# Side-chain changes in a two-helix minibinder against a Euzebya carboxypeptidase regulatory-like domain

## The target and its site

The target is a carboxypeptidase regulatory-like domain-containing protein from Euzebya; the sequence shown may be one domain of it.

Target sequence: MKDLTDDQLLAVLGEALRLSEPVPDAVRDMARGALAWRTIDAELAAITSDSAVEGLVGVRGTAVARTVLFTAGEVEVELTVASTTTDAEGRSRLTLSGQVVPEARVSVRIQHREGETLVTSDEFGAFAAVDVPRGPARVLLDLPDGPVVTEAVTL

The site combines target helices (Asp6 to Leu19 and Val27 to Leu35), the loops at Ser20 to Pro24 and Arg38 to Ala42, the strand from Glu43 to Ile47, and a patch formed by His112, Pro136 to Arg138 and Glu151 to Thr154. The binder is a minibinder of 63 residues whose two helices both face this surface.

Starting binder sequence: MTREEIIEFIFKEFALDLWMIQFLIEEIEKTEDEEEKKFLKKQLKKQLKRMMKRVIKELKKYL

Here is the predicted structure of the unmutated complex.
């Protein structure tokens, strides 16, 4: 395992910021919404399990049923890539299913490079989203005890 | 990994995080209200710390 000091990482992040392209309008709108709703200060649910890391990493094979678990205190979020389809322009589009525990009917925002997809969980905490682009994604949940956001995961 | 490879990794895997940080920097620059500016600076520090931690964690997976 290679050590990366905080100073080295800060230097790399500074350079990445300097080289980055302007924030896309859709992402800027998403970020502005997060500030207006105070969801930017949400509690972080860390990845606690990822089936792609455990034996079905995309490099090693097809991860059609990839499942990622996130935990923030007593809250667990399960996110599954239920299917992948291809649109008319050849781009991969994901269908995601998820489960929040403890069960709650809540607003769920799936943040991705095209903005966000808004869905609502059912009374058992299950939710689904279609037409999600490949790439980095985050899930925000407006839970009774306060908003929770997952670590970003690349789907 | 080289420095350039780490930067490329960040662009590919952490685009949303990087753009949020960039957005916060821009909002801090243009915000006139001192209370709101303090809030934004606090959020920037928090988001940077979270991103650093996650970048380290993800890089360990690739060795």
């Amino acid at each position: 395992m290679k050590d990366l000091t905080d100073d080295q990482l800060l230097a790399v992040l500074g350079e990445a910021l300097r080289l980055s392209e302007p924030v896309p309008d859709a992402v800027r709108d998403m970020a502005r919404g997060a500030l207006a709703w105070r969801t930017i200060d949400a509690e972080l649910a860390a990845i606690t399990s990822d089936s792609a890391v455990e034996g079905l990493v995309g490099v090693r094979g097809t991860a059609v049923a990839r499942t990622v678990l996130f935990t923030a205190g007593e809250v667990e979020v399960e996110l599954t890539v239920a299917s992948t389809t291809t649109d008319a322009e050849g781009r991969s589009r994901l269908t995601l299913s998820g489960q929040v525990v403890p069960e709650a009917r809540v607003s769920v925002r799936i943040q991705h490079r095209e903005g966000e997809t808004l869905v609502t969980s059912d009374e058992f905490g299950a939710f689904a989203a279609v037409d999600v682009p490949r790439g980095p994604a985050r899930v925000l949940l407006d839970l009774p005890d306060g908003p929770v956001v997952t670590e970003a995961v690349t789907l | 990994m080289t420095r350039e490879e780490i930067i490329e990794f960040i662009f590919k895997e952490f685009a949303l995080d990087l753009w949020m940080i960039q957005f916060l920097i821009e909002e801090i620059e243009k915000t006139e209200d001192e209370e709101e500016k303090k809030f934004l600076k606090k959020q920037l520090k928090k988001q940077l710390k979270r991103m650093m931690k996650r970048v380290i964690k993800e890089l360990k997976k690739y060795l």

All structures and binding changes here are computed by a model; none is measured. Each mutant is compared with the incumbent, the best design so far, which at first is the starting design.

## Helix 2 beside Arg138 and Glu151

The first mutant carries R54S. In the incumbent, binder Arg54 sits on helix 2, close to target Arg138, which has the same charge, and packs against target Glu151. For the R54S variant, the interface with the target is predicted to bind far better, and Ser54 is carried forward. Ser54 hydrogen-bonds to Glu151. A likely reason is that the small neutral side chain removes the repulsion from Arg138.

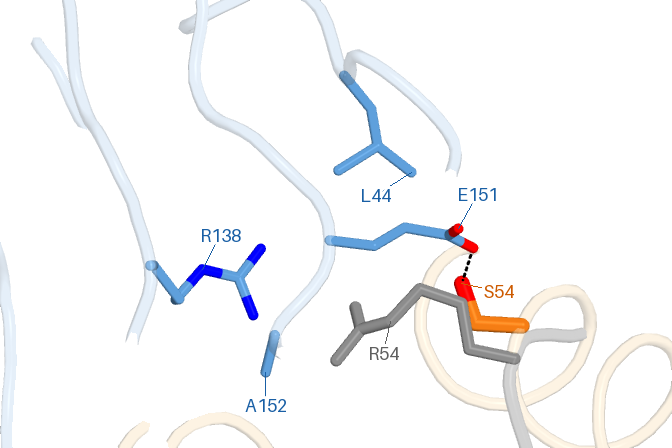
The R54S change beside target residues Leu44, Arg138, Glu151 and Ala152, with the old side chain gray, the new one orange and the target blue. These views use one predicted model apiece and draw its polar contacts as dashes; the description keeps to bonds found in a majority of the models.

The next mutant makes the change S54D, replacing the serine that hydrogen-bonds to Glu151. The effect of S54D on predicted target engagement is a reduction relative to the incumbent, so Ser54 stays. Asp54 lies near Glu151, a like charge, and the hydrogen bonds from binder Arg50 and Lys57 to the target backbone disappear. Repulsion between the two acids probably contributes.

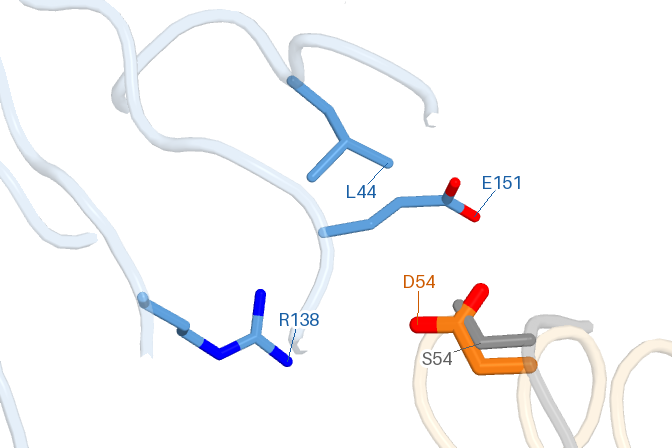
The S54D change beside target residues Leu44, Arg138 and Glu151.

## Helix 1 at the 136–138 loop, and helix 2 at the Ala42 edge

A double mutant combines L16S and Q22Y, both on helix 1. Leu16 packs on target His112, Pro136, Ala137 and Arg138; Gln22 hydrogen-bonds to Ser20 and packs on Val23. The predicted binding verdict for L16S with Q22Y is much worse, and neither change is kept. The model does not place either new side chain with confidence, so no new contacts can be described. Serine offers little greasy surface to replace leucine's, which may matter, but the pair cannot be separated.

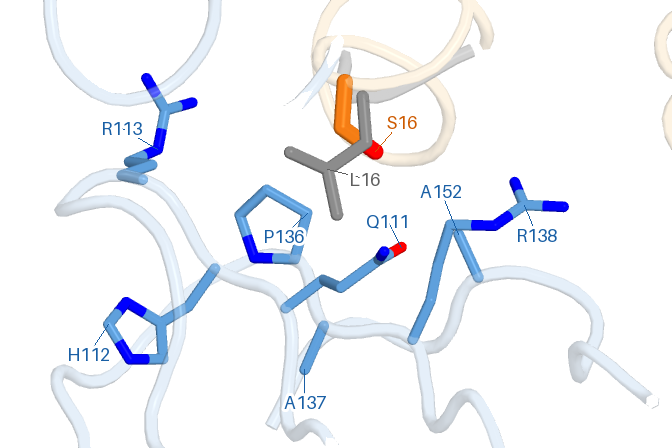
The L16S change, laid onto the earlier design's pose, near target residues Gln111, His112, Arg113, Pro136, Ala137, Arg138 and Ala152.

R50L alters helix 2, where the Arg50 side chain hydrogen-bonds to the backbone of target Ala42 and packs on Leu44. For the R50L variant, the predicted strength of binding shrinks, and the incumbent keeps Arg50. Leu50 settles on no target residue, and the bond from Ser54 to Glu151 is lost as well. Leucine cannot make the polar contact arginine makes, a plausible cause.

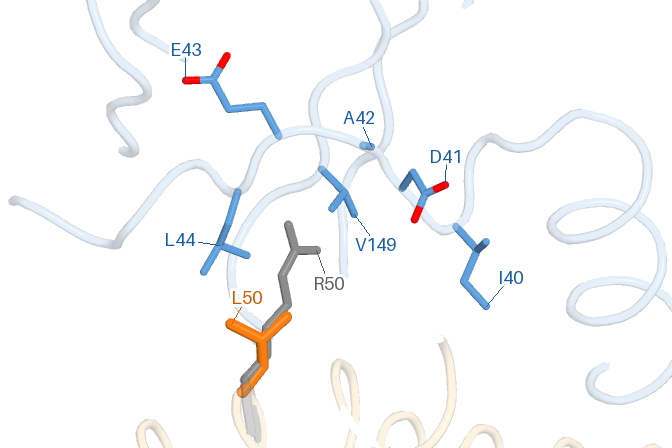
The R50L change near target residues Ile40, Asp41, Ala42, Glu43, Leu44 and Val149.

## The target's N-terminal segment and first helix

Another double mutant pairs F11L on helix 1 with I56R on helix 2. Phe11 packs on target Ala16, Leu19 and Ser20, and Ile56 packs on Leu9. For the F11L and I56R variant, the interface with the target is predicted to bind better, and both changes enter the incumbent. Leu11 touches the same three residues. Arg56 hydrogen-bonds to the backbone of Leu4 and forms a salt bridge with Asp6. That opposite-charge pairing may help, though neither change is tested alone.

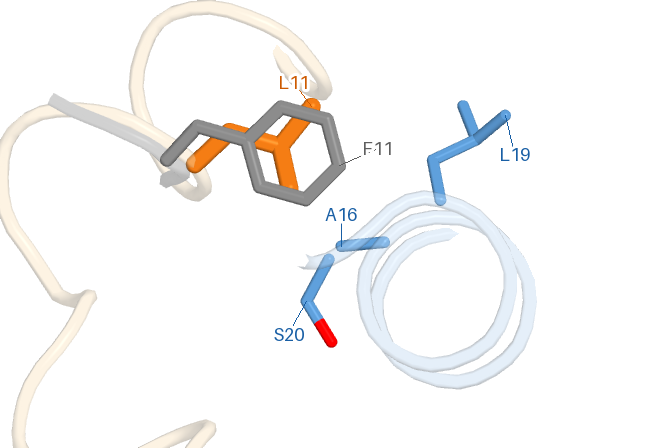
The F11L change against target residues Ala16, Leu19 and Ser20.

M51W follows on helix 2, where Met51 packs on target Leu13. The effect of M51W on modelled target engagement is a reduction relative to the incumbent, and Met51 remains. Trp51 reaches both Leu9 and Leu13, but binder Ile10 loses its packing on Leu13 and Ala16, and Arg3 its packing on Val12. The bulkier ring perhaps crowds its neighbors.

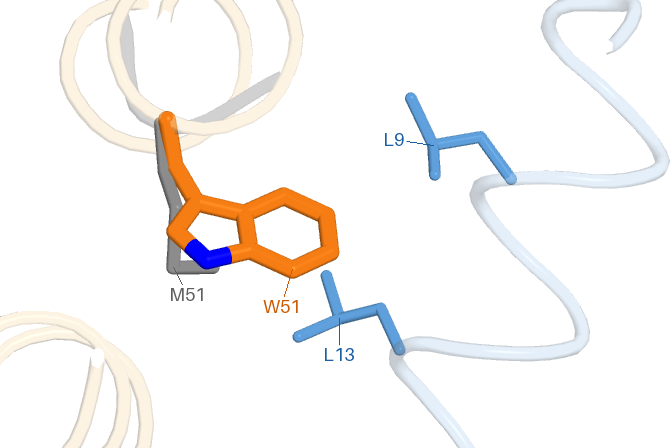
The M51W change near target residues Leu9 and Leu13.

## Around Val23 to Val27

W19F and M52D come together in the next mutant. Trp19, on helix 1, packs on target Val23, Pro24, Val27 and Arg113, and its side chain hydrogen-bonds to the backbone of Glu21. Met52, on helix 2, packs on Leu9, Leu10 and Leu13. The predicted binding verdict for W19F with M52D is worse, and both are dropped. Phe19 keeps the packing but not the hydrogen bond, while Asp52 retains only Leu9. A short acid is a poor match for a leucine cluster, yet the separate contributions remain unknown.

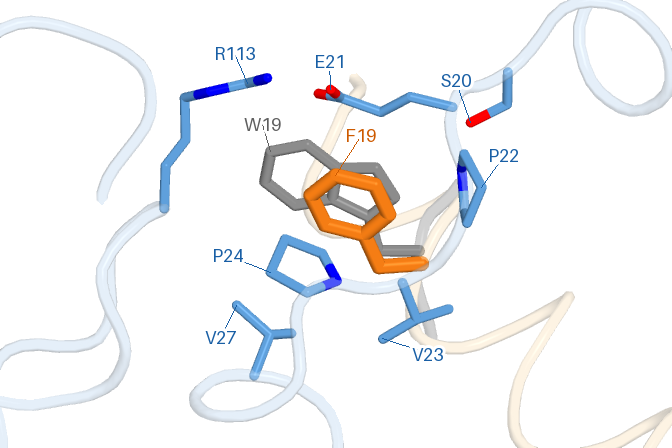
The W19F change near target residues Ser20, Glu21, Pro22, Val23, Pro24, Val27 and Arg113.

W19L tests the same tryptophan by itself. For the W19L variant, the expected strength of binding shrinks greatly, so Trp19 stays. Leu19 still packs on Val23, Pro24 and Val27 but gives up Arg113 and the hydrogen bond to Glu21. Leucine's smaller, non-aromatic surface is the likely weakness.

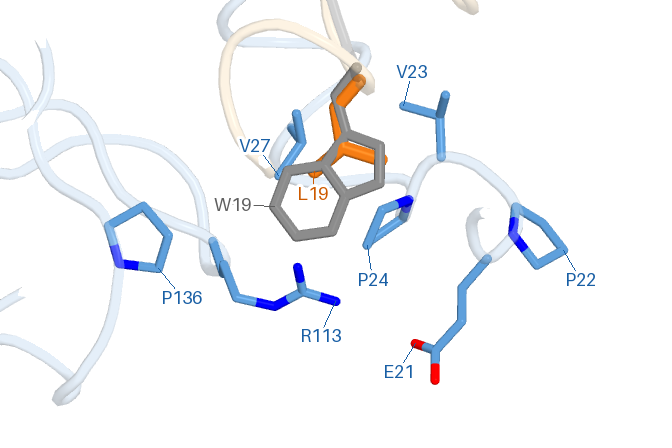
The W19L change near target residues Glu21, Pro22, Val23, Pro24, Val27, Arg113 and Pro136.

## The Arg38 to Leu44 edge and the helix ends

K46N and R50E change two cationic residues on helix 2. Lys46 forms a salt bridge with target Asp41, and Arg50 holds the Ala42 backbone and packs on Leu44. For the K46N and R50E variant, the interface with the target is predicted to bind far worse; the incumbent is unchanged. Asn46 has only marginal contact with Asp41, and Glu50 finds no stable partner. Losing positive charge beside Asp41 is a reasonable explanation, shared between two untangled changes.

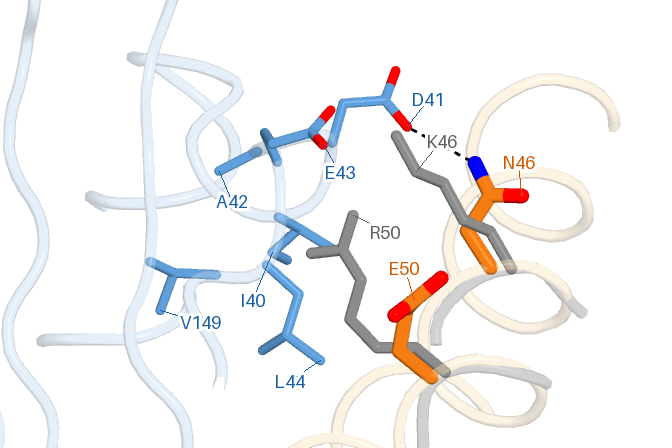
The K46N and R50E changes near target residues Ile40, Asp41, Ala42, Glu43, Leu44 and Val149.

K30M and M52R form the next pair. Lys30, on helix 1, lies near the like charge of target Arg32; Met52 packs on Leu9, Leu10 and Leu13. The effect of K30M with M52R on predicted target engagement is comparable to the incumbent, which is retained. Met30 makes no lasting contact, whereas Arg52 still packs on all three leucines. Arginine's long carbon chain may stand in for methionine's, although opposing effects could also cancel.

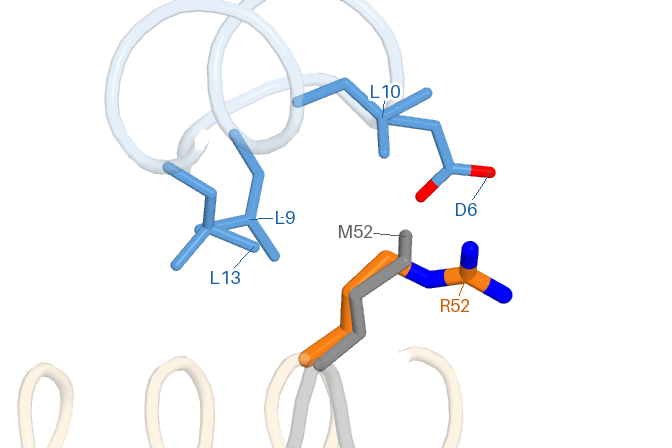
The M52R change near target residues Asp6, Leu9, Leu10 and Leu13.

F39D sits on helix 2, where Phe39 packs on target Arg38 alone. The predicted binding verdict for F39D is steady, and Phe39 stays in the incumbent. Asp39 has no settled contact with the target. The lone contact with Arg38 probably contributes little.

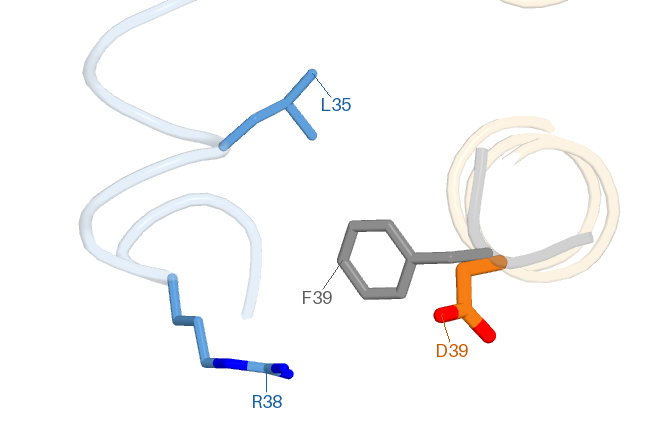
The F39D change near target residues Leu35 and Arg38.

## Helix 1 between Ala31 and Arg138

M20E replaces a helix 1 methionine that packs on target Ala31. For the M20E variant, the modelled strength of binding shrinks, and Met20 is kept. Glu20 forms a salt bridge with Arg138, while binder Gln43 loses its hydrogen bond to Asp41. The new charge pair apparently does not repay the lost nonpolar contact.

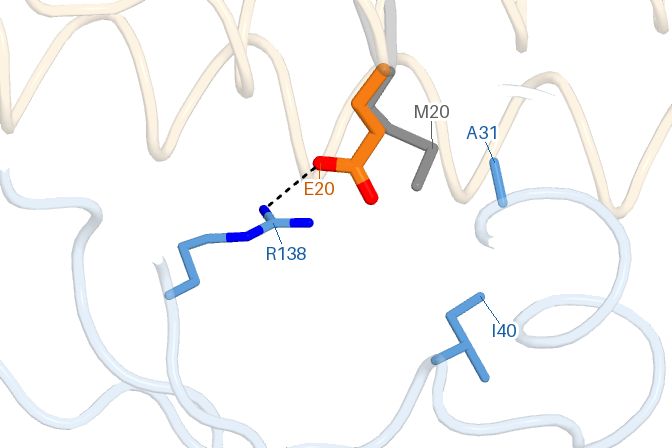
The M20E change near target residues Ala31, Ile40 and Arg138.

L16F returns to position 16, where Leu16 packs on target His112, Pro136, Ala137 and Arg138. For the L16F variant, the interface with the target is predicted to bind better, and Phe16 joins the incumbent. Phe16 keeps those contacts and adds Met30, Gln111 and Ala152. Three polar contacts vanish nearby: Glu13 to Thr154, Asp17 to Arg138, and Trp19 to the Glu21 backbone. The larger aromatic surface plausibly outweighs them.

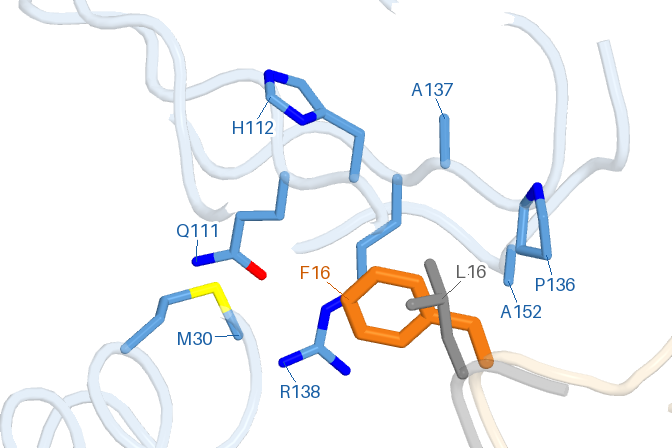
The L16F change near target residues Met30, Gln111, His112, Pro136, Ala137, Arg138 and Ala152.

## The polar rim at Ser20, Glu21 and Asp41

Q22R and Q43N are made together. Gln22, on helix 1, packs on target Leu17 and Val23 and hydrogen-bonds to Ser20 and the Glu21 backbone; Gln43, on helix 2, packs on Ile40. The effect of Q22R with Q43N on predicted target engagement is comparable to the incumbent, so neither is adopted. Arg22 bonds to the backbones of Leu17 and Glu21, and Asn43 still packs on Ile40. Both swaps preserve polar character, which may explain the small effect.

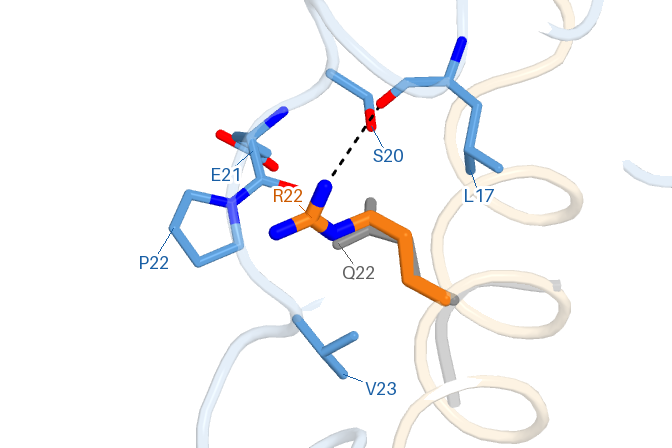
The Q22R change near target residues Leu17, Ser20, Glu21, Pro22 and Val23.

K46R alters the helix 2 lysine that packs on Asp41 and forms a salt bridge with it. The predicted binding verdict for K46R is steady, and Lys46 stays. Arg46 packs on Asp41 and hydrogen-bonds to the backbones of Asp41 and Ala42. Keeping the positive charge is a likely reason.

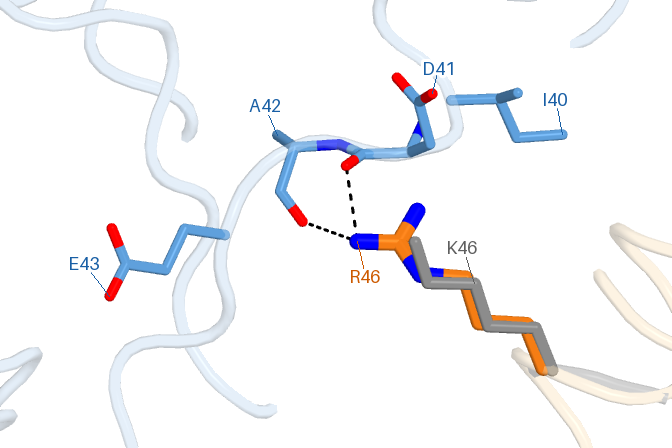
The K46R change near target residues Ile40, Asp41, Ala42 and Glu43.

Q22R is then made alone, with Gln22 touching Leu17, Val23, Ser20 and Glu21 as before. For the Q22R variant, the predicted strength of binding persists, and the incumbent retains Gln22. Arg22 again bonds to the backbones of Leu17 and Glu21 and packs on Leu17, giving up Ser20 and Val23. The exchange of one set of polar contacts for another seems roughly even.

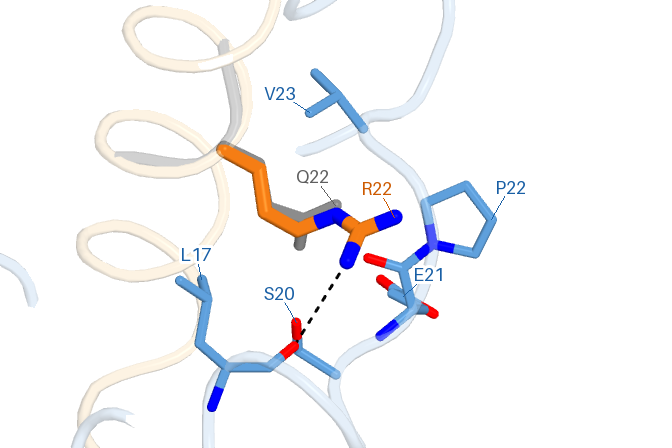
The Q22R change alone, near target residues Leu17, Ser20, Glu21, Pro22 and Val23.

## The final design

The overall best is the incumbent carrying F11L, L16F, R54S and I56R, predicted to bind far better than the starting design.

Final binder sequence: MTREEIIEFILKEFAFDLWMIQFLIEEIEKTEDEEEKKFLKKQLKKQLKRMMKSVRKELKKYL

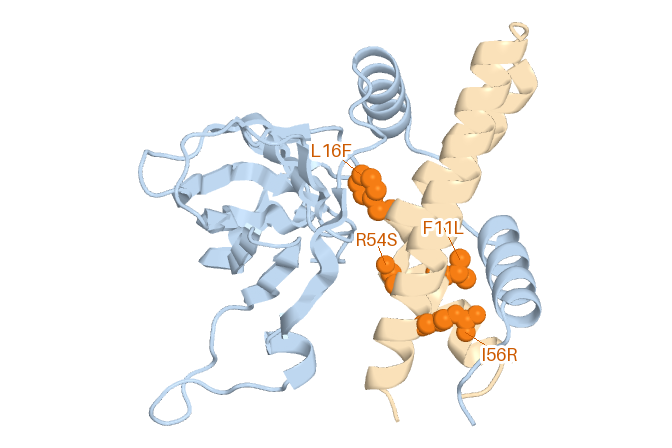
The whole final complex, with the target pale blue, the binder pale orange and the side chains that differ from the start shown as orange spheres.

## What this target wants from a binder

The predictions favor a broad nonpolar face on helix 1. Position 16 wants a large aromatic side chain against Pro136 and Ala137, position 19 prefers tryptophan to leucine, and position 20 favors methionine over glutamate beside Ala31.

On helix 2, they favor arginine at position 50, at the Ala42 backbone, and a positive charge at position 46, near Asp41. Position 54 suits a small, neutral, polar residue, since both arginine and aspartate fare worse between Arg138 and Glu151. Position 51 favors methionine over the bulkier tryptophan. Arginine at 56 looks useful near Asp6, but it arrives together with F11L, so its own share is unproven. Aspartate at 52 is suspect for the same kind of reason: it is only tried alongside W19F.

Positions 22 and 39 appear tolerant of the single changes tried, and 30 and 43 may be, though those are only changed in pairs. What the predictions advise against is placing like charges together, shrinking the nonpolar contacts, or giving up the cationic contacts near Asp41 and Ala42.